The patch of target that this binder covers is mixed. Greasy side chains line its strands, while the loops around them carry many charged residues, acidic and basic, along with exposed backbone. The target is an RCK N-terminal domain-containing protein from a Blastocatellia bacterium, possibly one domain of a longer chain.

Target sequence: MFRRVRHKPKLEDRLKCAWCGDDIADDVELFGIGAKARPDIDLAGQEGTLIDIFLARKDRNVQALVVTRDSPAKREGRDLLFVACGESCAEALRQAVGKEIELA

The binder is an antibody Fv, with a heavy chain (HC) and a light chain (LC).

Starting design: VH: QVQLVESGGGVVQPGGSLRLSCAASGFYFGSFTLHWVRQVPGKGLEWVAIIGLLGGMQYYADSVQGRFTISRDNSKKTLFLRMNSLRAEDTAVYYCAKASRRSGTLSYWGQGTLVTVSS VL: DIQMTQSPSTLSASVGDRVTITCRASQGISDDLAWYQQKPGKAPKLLIYKASSLQSGVPSRFSGSGSGTEFTLTITSLQPEDFATYYCQQSYDFWTFGQGTKVEIK

Predicted complex (target, then binder):
Amino acid sequence: MFRRVRHKPKLEDRLKCAWCGDDIADDVELFGIGAKARPDIDLAGQEGTLIDIFLARKDRNVQALVVTRDSPAKREGRDLLFVACGESCAEALRQAVGKEIELA
Amino acid sequence: QVQLVESGGGVVQPGGSLRLSCAASGFYFGSFTLHWVRQVPGKGLEWVAIIGLLGGMQYYADSVQGRFTISRDNSKKTLFLRMNSLRAEDTAVYYCAKASRRSGTLSYWGQGTLVTVSS
Amino acid sequence: DIQMTQSPSTLSASVGDRVTITCRASQGISDDLAWYQQKPGKAPKLLIYKASSLQSGVPSRFSGSGSGTEFTLTITSLQPEDFATYYCQQSYDFWTFGQGTKVEIK
Repeated sequence: MFRRVRHKPKLEDRLKCAWCGDDIADDVELFGIGAKARPDIDLAGQEGTLIDIFLARKDRNVQALVVTRDSPAKREGRDLLFVACGESCAEALRQAVGKEIELA
Repeated sequence: QVQLVESGGGVVQPGGSLRLSCAASGFYFGSFTLHWVRQVPGKGLEWVAIIGLLGGMQYYADSVQGRFTISRDNSKKTLFLRMNSLRAEDTAVYYCAKASRRSGTLSYWGQGTLVTVSS
Repeated sequence: DIQMTQSPSTLSASVGDRVTITCRASQGISDDLAWYQQKPGKAPKLLIYKASSLQSGVPSRFSGSGSGTEFTLTITSLQPEDFATYYCQQSYDFWTFGQGTKVEIK
């Protein structure tokens, strides 16, 4: 039985849109795109952090949150959350991510 | 305007349970990290639990891990704290608070609800 | 765990005085430090975030400084409504509050 590992929350001071890269102010609604990591991807030790995900078809990195083990998103089958600042950026992310990663 | 209103506090015996609620308005509820923070009357502040934006994170203070459960219902814009196996040291005013995206600090707080655990 | 130590525990001052409260972290926390004001029977109110940034709606007589392990909250002209307890809080590694400083107005 593994011990519970205490992770430092890693959300940045200034949340940025994963598609356009702009800061997201407190008065802007967030849009989330959930995804499942492939079984061969090891996210241990990165829970609660923002990481770069490389999208080969777009030749770019996009930020994703690695969801925590006991979170609602994890229970819904999501390993990763991409955050967008509006419907246009969210749709672009969904299309781009969905071609390379299983959406959840 | 941002509002947070706690409810569900009361008197309970050791070993008992309570569920606290925090009704929220004036912001995109699911888009923000939310906290429970408690304060023993006449004492300082103690962080209790966090549930992250979009449901991506959930953490507890060591003192409550395994006994308390934070959750939220986005359709009702309500944050919850289920407290089980209550102890005398859990006696406190419990606040819900909304974190700022800019700093992660607690920019808005509710008025608090008192939980008293006494035999 | 990161401990936050405030000094003094209690401070008495007159209206118009310059007041300084210090907060020390048991290890470096960069600028991940906030200051809160709390009046009796009320919830805390955020004053300063990221060590030195003033929260919207907070009077400019409040200011914060410091980084790493040593932090200061300053009130440059104490007003009657500033009678309160002040808390620092780190958010570098989880969340820890200082024990508080009570400011009393003579």

Residues are numbered sequentially along each chain shown. Every structure and every binding outcome here is computed, a model's prediction and not a laboratory finding.

The covered greasy residues include target L30, L65, L81 and V83, with the acidic loop residues D13, D26 and D27 nearby. In the starting design, HC R101 reaches target L15, D26 and L30 and bonds to loop backbone, while the second heavy-chain loop, CDR-H2, lies along target T68 to A73. The light chain sits at the edge, near target P9 and D13. The starting design is the first running best.

## HC L53->R with HC G56->A

What happens when two CDR-H2 residues change together, L53->R and G56->A? The variant is predicted to bind far worse, so the running best stays. Before the edits, HC L53 packs against target L11 and L30, and HC G56 shares a backbone hydrogen bond with target T68. The model cannot place either new residue reliably. A charged arginine probably suits that greasy contact poorly, though the pair cannot be separated.

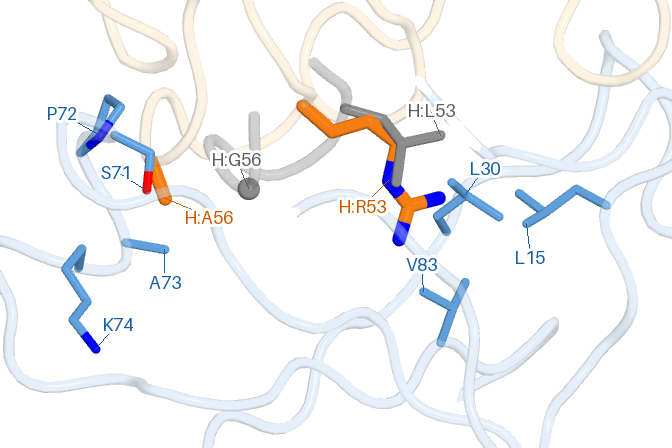
HC L53->R and HC G56->A laid onto the earlier pose, with the old side chains gray, the new ones orange and target residues including L15, L30 and P72 blue. Each close-up shows one of several predicted models, with close polar atoms joined by dashes; a bond that most other predictions lack is treated as absent in the text.

## HC R101->Y

Can a tyrosine stand in for the arginine at HC 101, in CDR-H3? This variant is predicted to bind far worse and is not kept. The arginine packs on target L15, D26 and L30, and its side chain bonds to the backbone of target A25 and V28. The tyrosine has no dependable modelled position. The likely loss is the positive charge beside acidic D26, together with those hydrogen bonds.

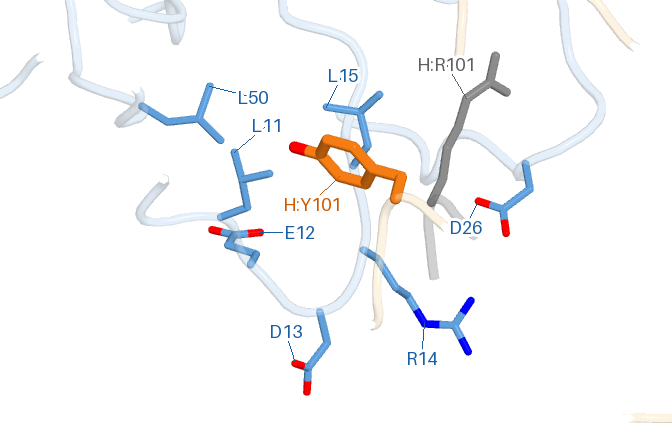
HC R101->Y beside target D13, R14, L15 and D26.

## HC M57->V with HC R102->N

How does the design respond to M57->V in CDR-H2 and R102->N in CDR-H3? Binding is predicted to be far worse, and neither edit carries forward. HC M57 packs on target G48, L65 and T68, while HC R102 only comes near D13 and D26. Neither replacement settles into a trustworthy position, so the contacts do not explain the size of the drop or say which edit matters more.

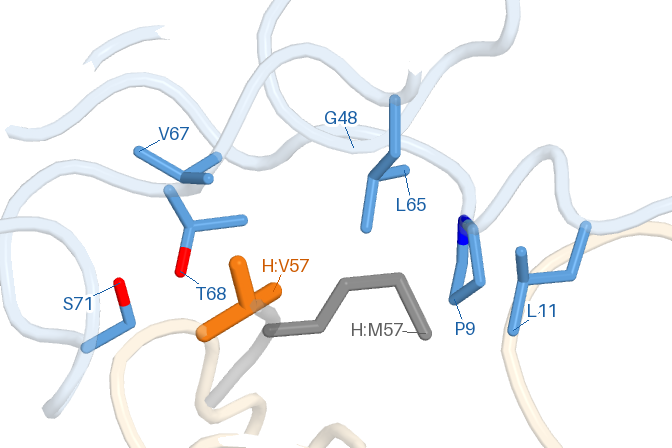
HC M57->V laid onto the earlier pose, near target G48, L65 and T68.

## HC Y28->H with HC R102->Y

Next come Y28->H in CDR-H1 and R102->Y in CDR-H3: does the running best change? It does not, because the variant is predicted to bind worse. HC Y28 lies against target D27, V28 and E29, and R102 is again only close to D13 and D26. The new histidine and tyrosine are both modelled without confidence. Losing the larger aromatic ring at 28 may contribute, but the two edits arrive together.

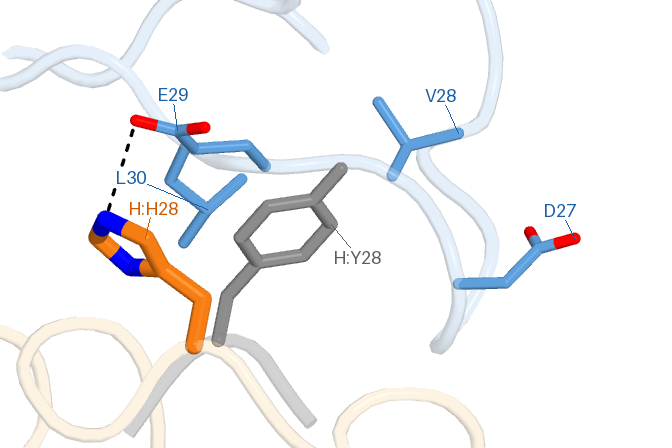
HC Y28->H near target D27, V28, E29 and L30.

## HC L54->T

What does threonine do in place of leucine at HC 54, in CDR-H2? The variant is predicted to bind far worse, and the leucine stays. That leucine makes only light contact with target G32, A73, L81 and V83, and the threonine's position is uncertain. A smaller, more polar side chain is probably a poor match for greasy L81 and V83.

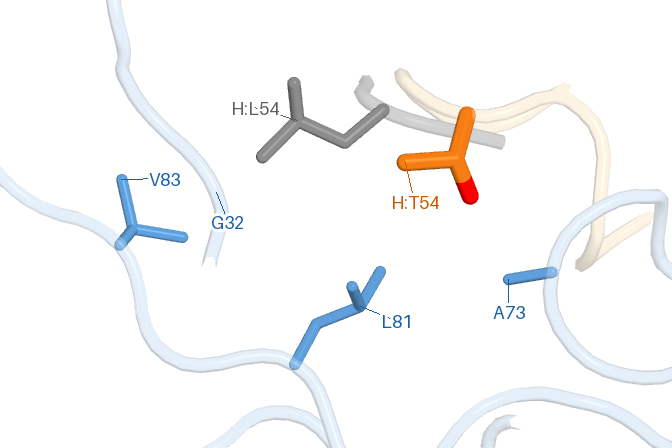
HC L54->T laid onto the earlier pose, near target G32, A73, L81 and V83.

## HC G56->H

Glycine has no side chain, so what does G56->H bring to CDR-H2? The variant is predicted to bind about as well as the running best, which stays in place. The backbone bond with target T68 survives, and the histidine adds packing on L65 and a backbone hydrogen bond to S71. Meanwhile, HC Q58 loses its own backbone bond to T68. Gains and losses may roughly cancel.

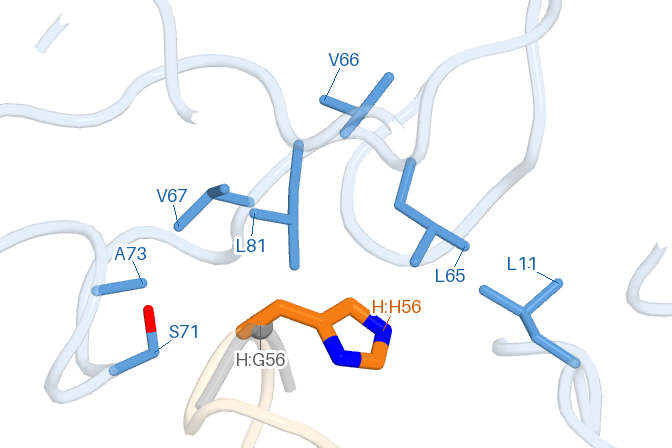
HC G56->H near target L65, S71 and L81.

## HC R101->A

If HC R101 is cut back to alanine, how much does the design notice? A great deal: it is predicted to bind far worse, and the arginine remains. Its packing on target L15, D26 and L30 and its side-chain bonds to the backbone of A25 and V28 have no reliable replacement in the model. Alanine has neither the charge nor the length to supply them, which is probably why the prediction falls.

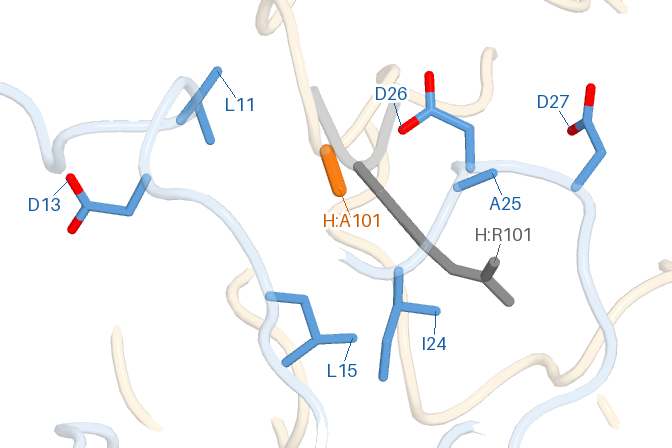
HC R101->A near target L15, A25, D26 and D27.

## HC G55->D with HC Q58->I

Two CDR-H2 edits come together, G55->D and Q58->I: which way does the prediction move? The variant is predicted to bind better, and both edits carry forward. HC D55 keeps the backbone bond with target A73 and adds packing on P72. HC I58 gives up a side-chain bond to the backbone of D70 but keeps its own backbone bond to T68, and now packs on S71 and P72. Elsewhere, HC K98 loses its salt bridge with D26. The added packing around P72 may help, with the credit shared between the edits.

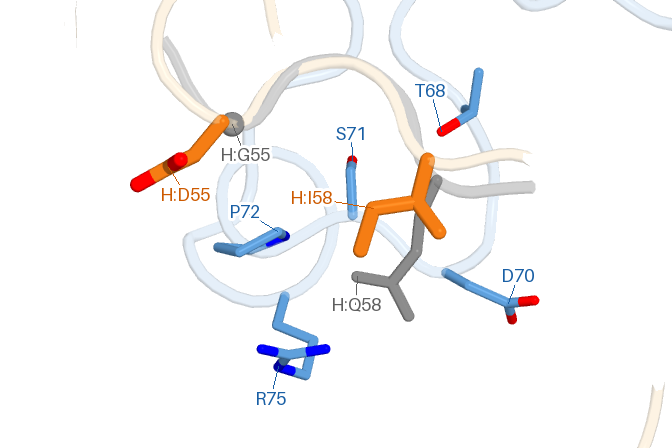
HC Q58->I and HC G55->D near target T68, D70, S71 and P72.

## HC D55->S with LC Y92->Q

With aspartate now at HC 55, what do D55->S and, in light-chain CDR-L3, Y92->Q do? They are predicted to make binding worse, so both are dropped. The serine keeps the same contacts as the aspartate, packing on target P72 and sharing a backbone bond with A73. LC Y92 has only a slight contact with K8 and K10, which the glutamine loses. Around them, HC L53 gains L30 but loses L11 and L65. These contacts do not clearly explain the result.

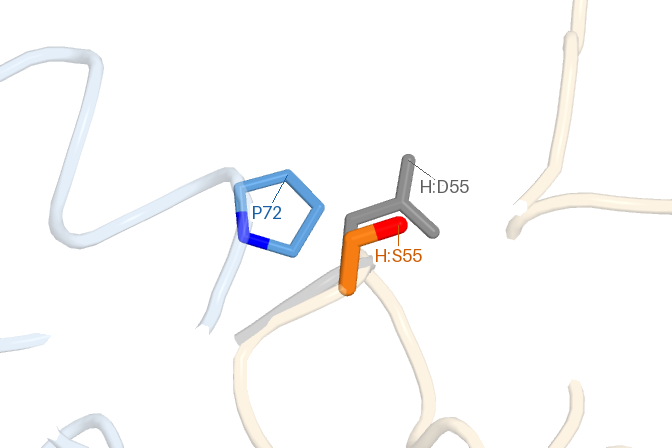
HC D55->S beside target P72.

## HC F32->H

Does HC 32, in CDR-H1, do better as phenylalanine or as histidine? The histidine variant is predicted to bind better and becomes the running best. Phenylalanine packs on target D26; histidine does the same, and its side chain also bonds to the D26 backbone. HC S100 loses its own bond to D26 in exchange. A polar ring probably suits this acidic, polar spot better than a purely greasy one.

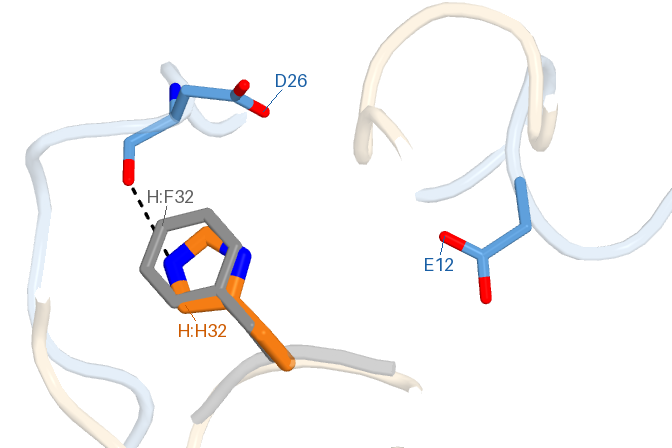
HC F32->H near target E12 and D26.

## HC Y59->R

Could an arginine replace the tyrosine at HC 59, at the end of CDR-H2? The prediction barely moves: the variant is expected to bind about as well, and the tyrosine stays. Both side chains bond to the backbone of target E47, while only the tyrosine packs on T68. That shared hydrogen bond may be enough to hold the prediction level.

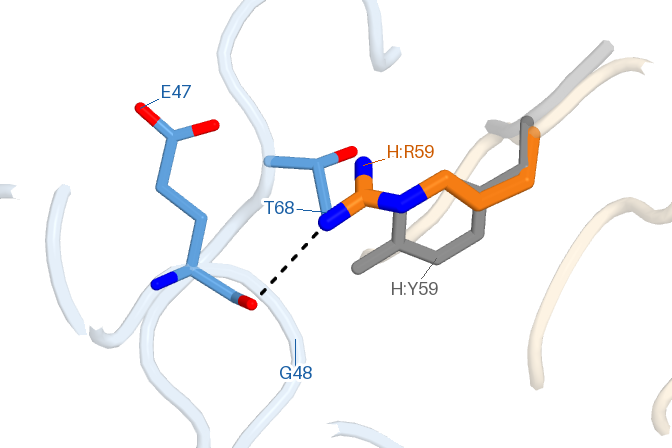
HC Y59->R near target E47, G48 and T68.

## HC L53->Y

HC 53 returns, this time as L53->Y: how does an aromatic residue fare there? It is predicted to bind better, and the edit carries forward. The leucine in the running best packs only on target L30, whereas the tyrosine reaches L15, L30, L65 and V83. HC R101 also gains a backbone bond with R14, while LC D32 loses a salt bridge with K10. The larger ring probably covers more of the greasy patch.

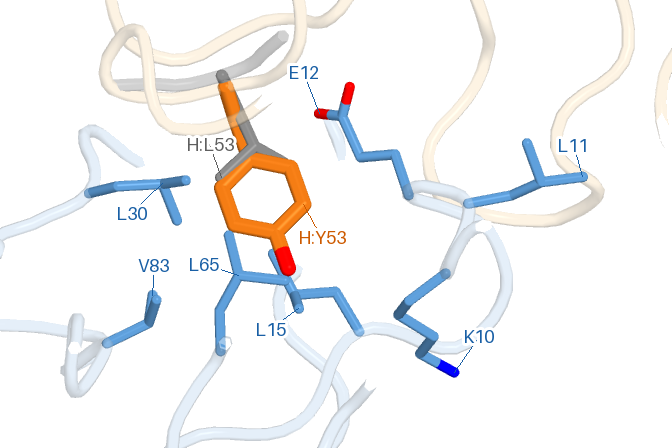
HC L53->Y near target L15, L30, L65 and V83.

## HC M57->T

What if the methionine at HC 57 becomes a small, polar threonine? The variant is predicted to bind about equally well, so the methionine stays. Methionine packs on target K10, G48 and T68; threonine keeps T68, gains L65 and gives up the other two. HC G56 also picks up a backbone bond to S71. This exchange of contacts may be close to even.

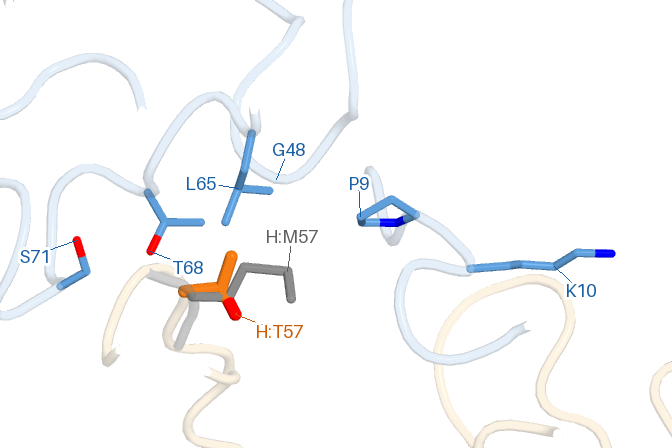
HC M57->T near target K10, G48, L65 and T68.

## LC F94->L

Over on the light chain, does F94->L in CDR-L3 shift anything? No clear change is predicted, and the phenylalanine is kept. It packs on target P9, whereas the leucine holds no lasting contact. LC W95 loses P9 as well, and LC K50 ends up near K10, a like charge. With contacts lost and the prediction steady, this edge may count for little in the model.

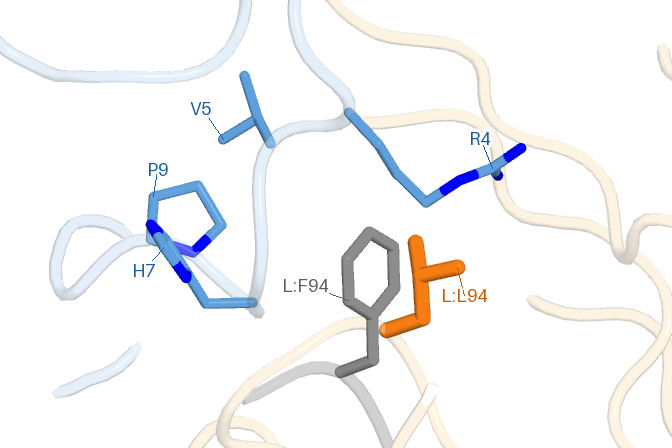
LC F94->L near target R4, H7 and P9.

## HC G104->S

HC G104 in CDR-H3 makes no lasting contact with the target, so can a serine there find one? Only a faint one: the variant is predicted to bind about the same, and the glycine stays. The serine lightly meets target L11, E12 and D13. So slight a contact probably adds too little to register.

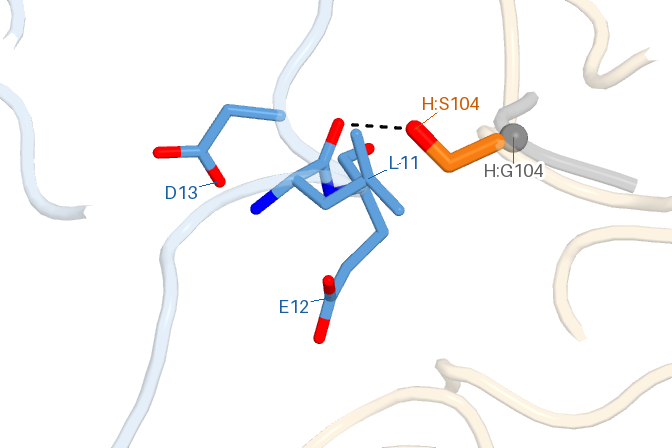
HC G104->S near target L11, E12 and D13.

## HC G56->Q

How does the long, polar glutamine fit at HC 56? The variant is predicted to bind worse, and the glycine holds its place. Locally there seem to be gains, since the bond with target T68 remains, a second backbone bond to T68 forms, and the side chain packs on L81. Yet HC Y53 loses V83, HC Y59 loses its bond to the E47 backbone, and HC R101 loses its backbone bond with R14. The added side chain may cost more around it than it earns.

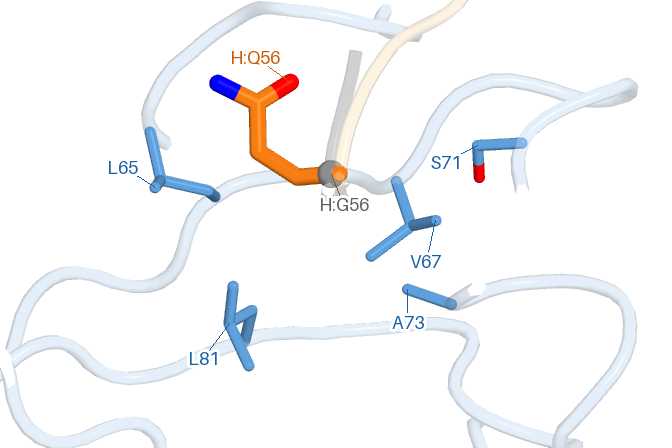
HC G56->Q near target L65, S71, A73 and L81.

## HC L54->W

Does a much larger side chain at HC 54 improve on leucine? It is predicted to bind worse, and the leucine remains. Tryptophan keeps the packing on target L30 and adds G32, but HC S31 loses its bond to the L30 backbone and HC R101 loses its backbone bond with R14. Tryptophan's bulk may disturb these neighbors.

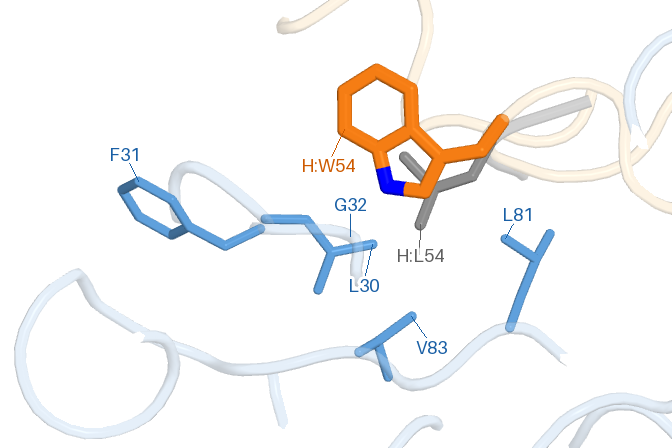
HC L54->W near target L30, G32, L81 and V83.

## HC M57->Y with HC G104->D

Last, M57->Y in CDR-H2 joins G104->D in CDR-H3: where does the pair leave the design? About level with the running best, by prediction, so neither edit is kept. HC Y57 bonds to target E12 and packs on L65 and T68, giving up K10 and G48. HC D104 sits near E12, where like charges should repel. That may offset what the tyrosine gains, though the pair cannot be untangled.

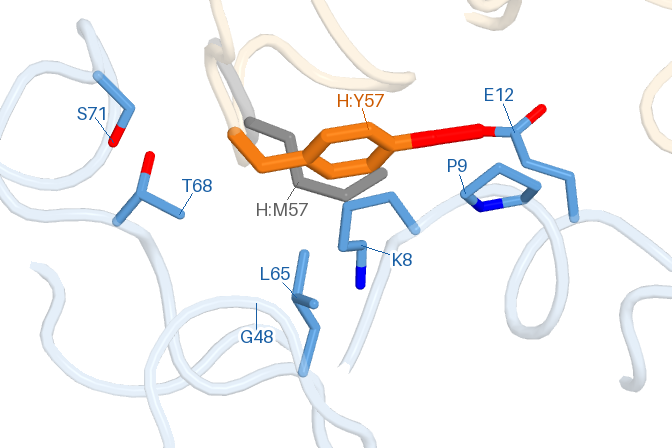
HC M57->Y near target E12, G48, L65 and T68.

## What this target wants from a binder

The overall best is the design that carries HC G55->D, Q58->I, F32->H and L53->Y, and it is predicted to bind far better than the start.

Final design: VH: QVQLVESGGGVVQPGGSLRLSCAASGFYFGSHTLHWVRQVPGKGLEWVAIIGYLDGMIYYADSVQGRFTISRDNSKKTLFLRMNSLRAEDTAVYYCAKASRRSGTLSYWGQGTLVTVSS VL: DIQMTQSPSTLSASVGDRVTITCRASQGISDDLAWYQQKPGKAPKLLIYKASSLQSGVPSRFSGSGSGTEFTLTITSLQPEDFATYYCQQSYDFWTFGQGTKVEIK

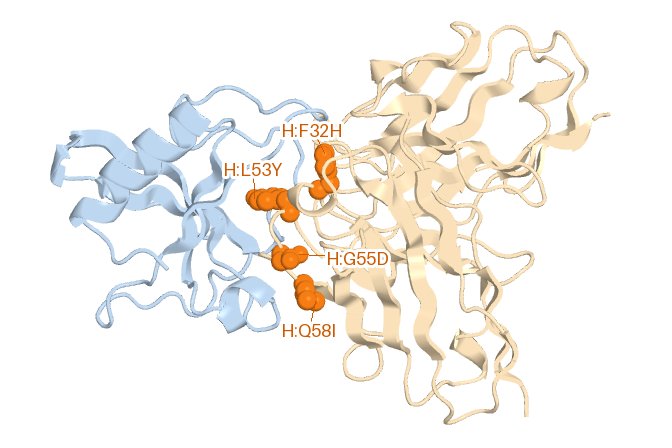
The whole final complex, with the target pale blue, the binder pale orange and the side chains that differ from the start shown as orange spheres.

The predictions favor a heavy chain that carries most of the interface. HC 101 calls for arginine: it serves the acidic loop around target D26, and both tyrosine and alanine are predicted to be far worse. HC 32 favors histidine, which can pack on D26 and bond to its backbone.

Facing the greasy patch, HC 53 favors a broad aromatic such as tyrosine. A charge there is best avoided, although arginine was tried only alongside another edit. HC 54 favors leucine, with threonine predicted to be far worse and tryptophan worse.

Along target T68 to A73, the backbone bonds deserve protection. Aspartate at HC 55 and isoleucine at HC 58 are favored as a pair, and their separate shares are unknown. Glycine at HC 56 is a safe choice: histidine is predicted to be neutral and glutamine worse.

Some positions look tolerant. HC 59 accepts arginine, HC 104 accepts serine, and LC 94 accepts leucine, all with little predicted change. HC 57 accepts threonine, while the poor result with valine there came with a second edit and remains unresolved. HC 28 is best left as tyrosine, with similar doubt.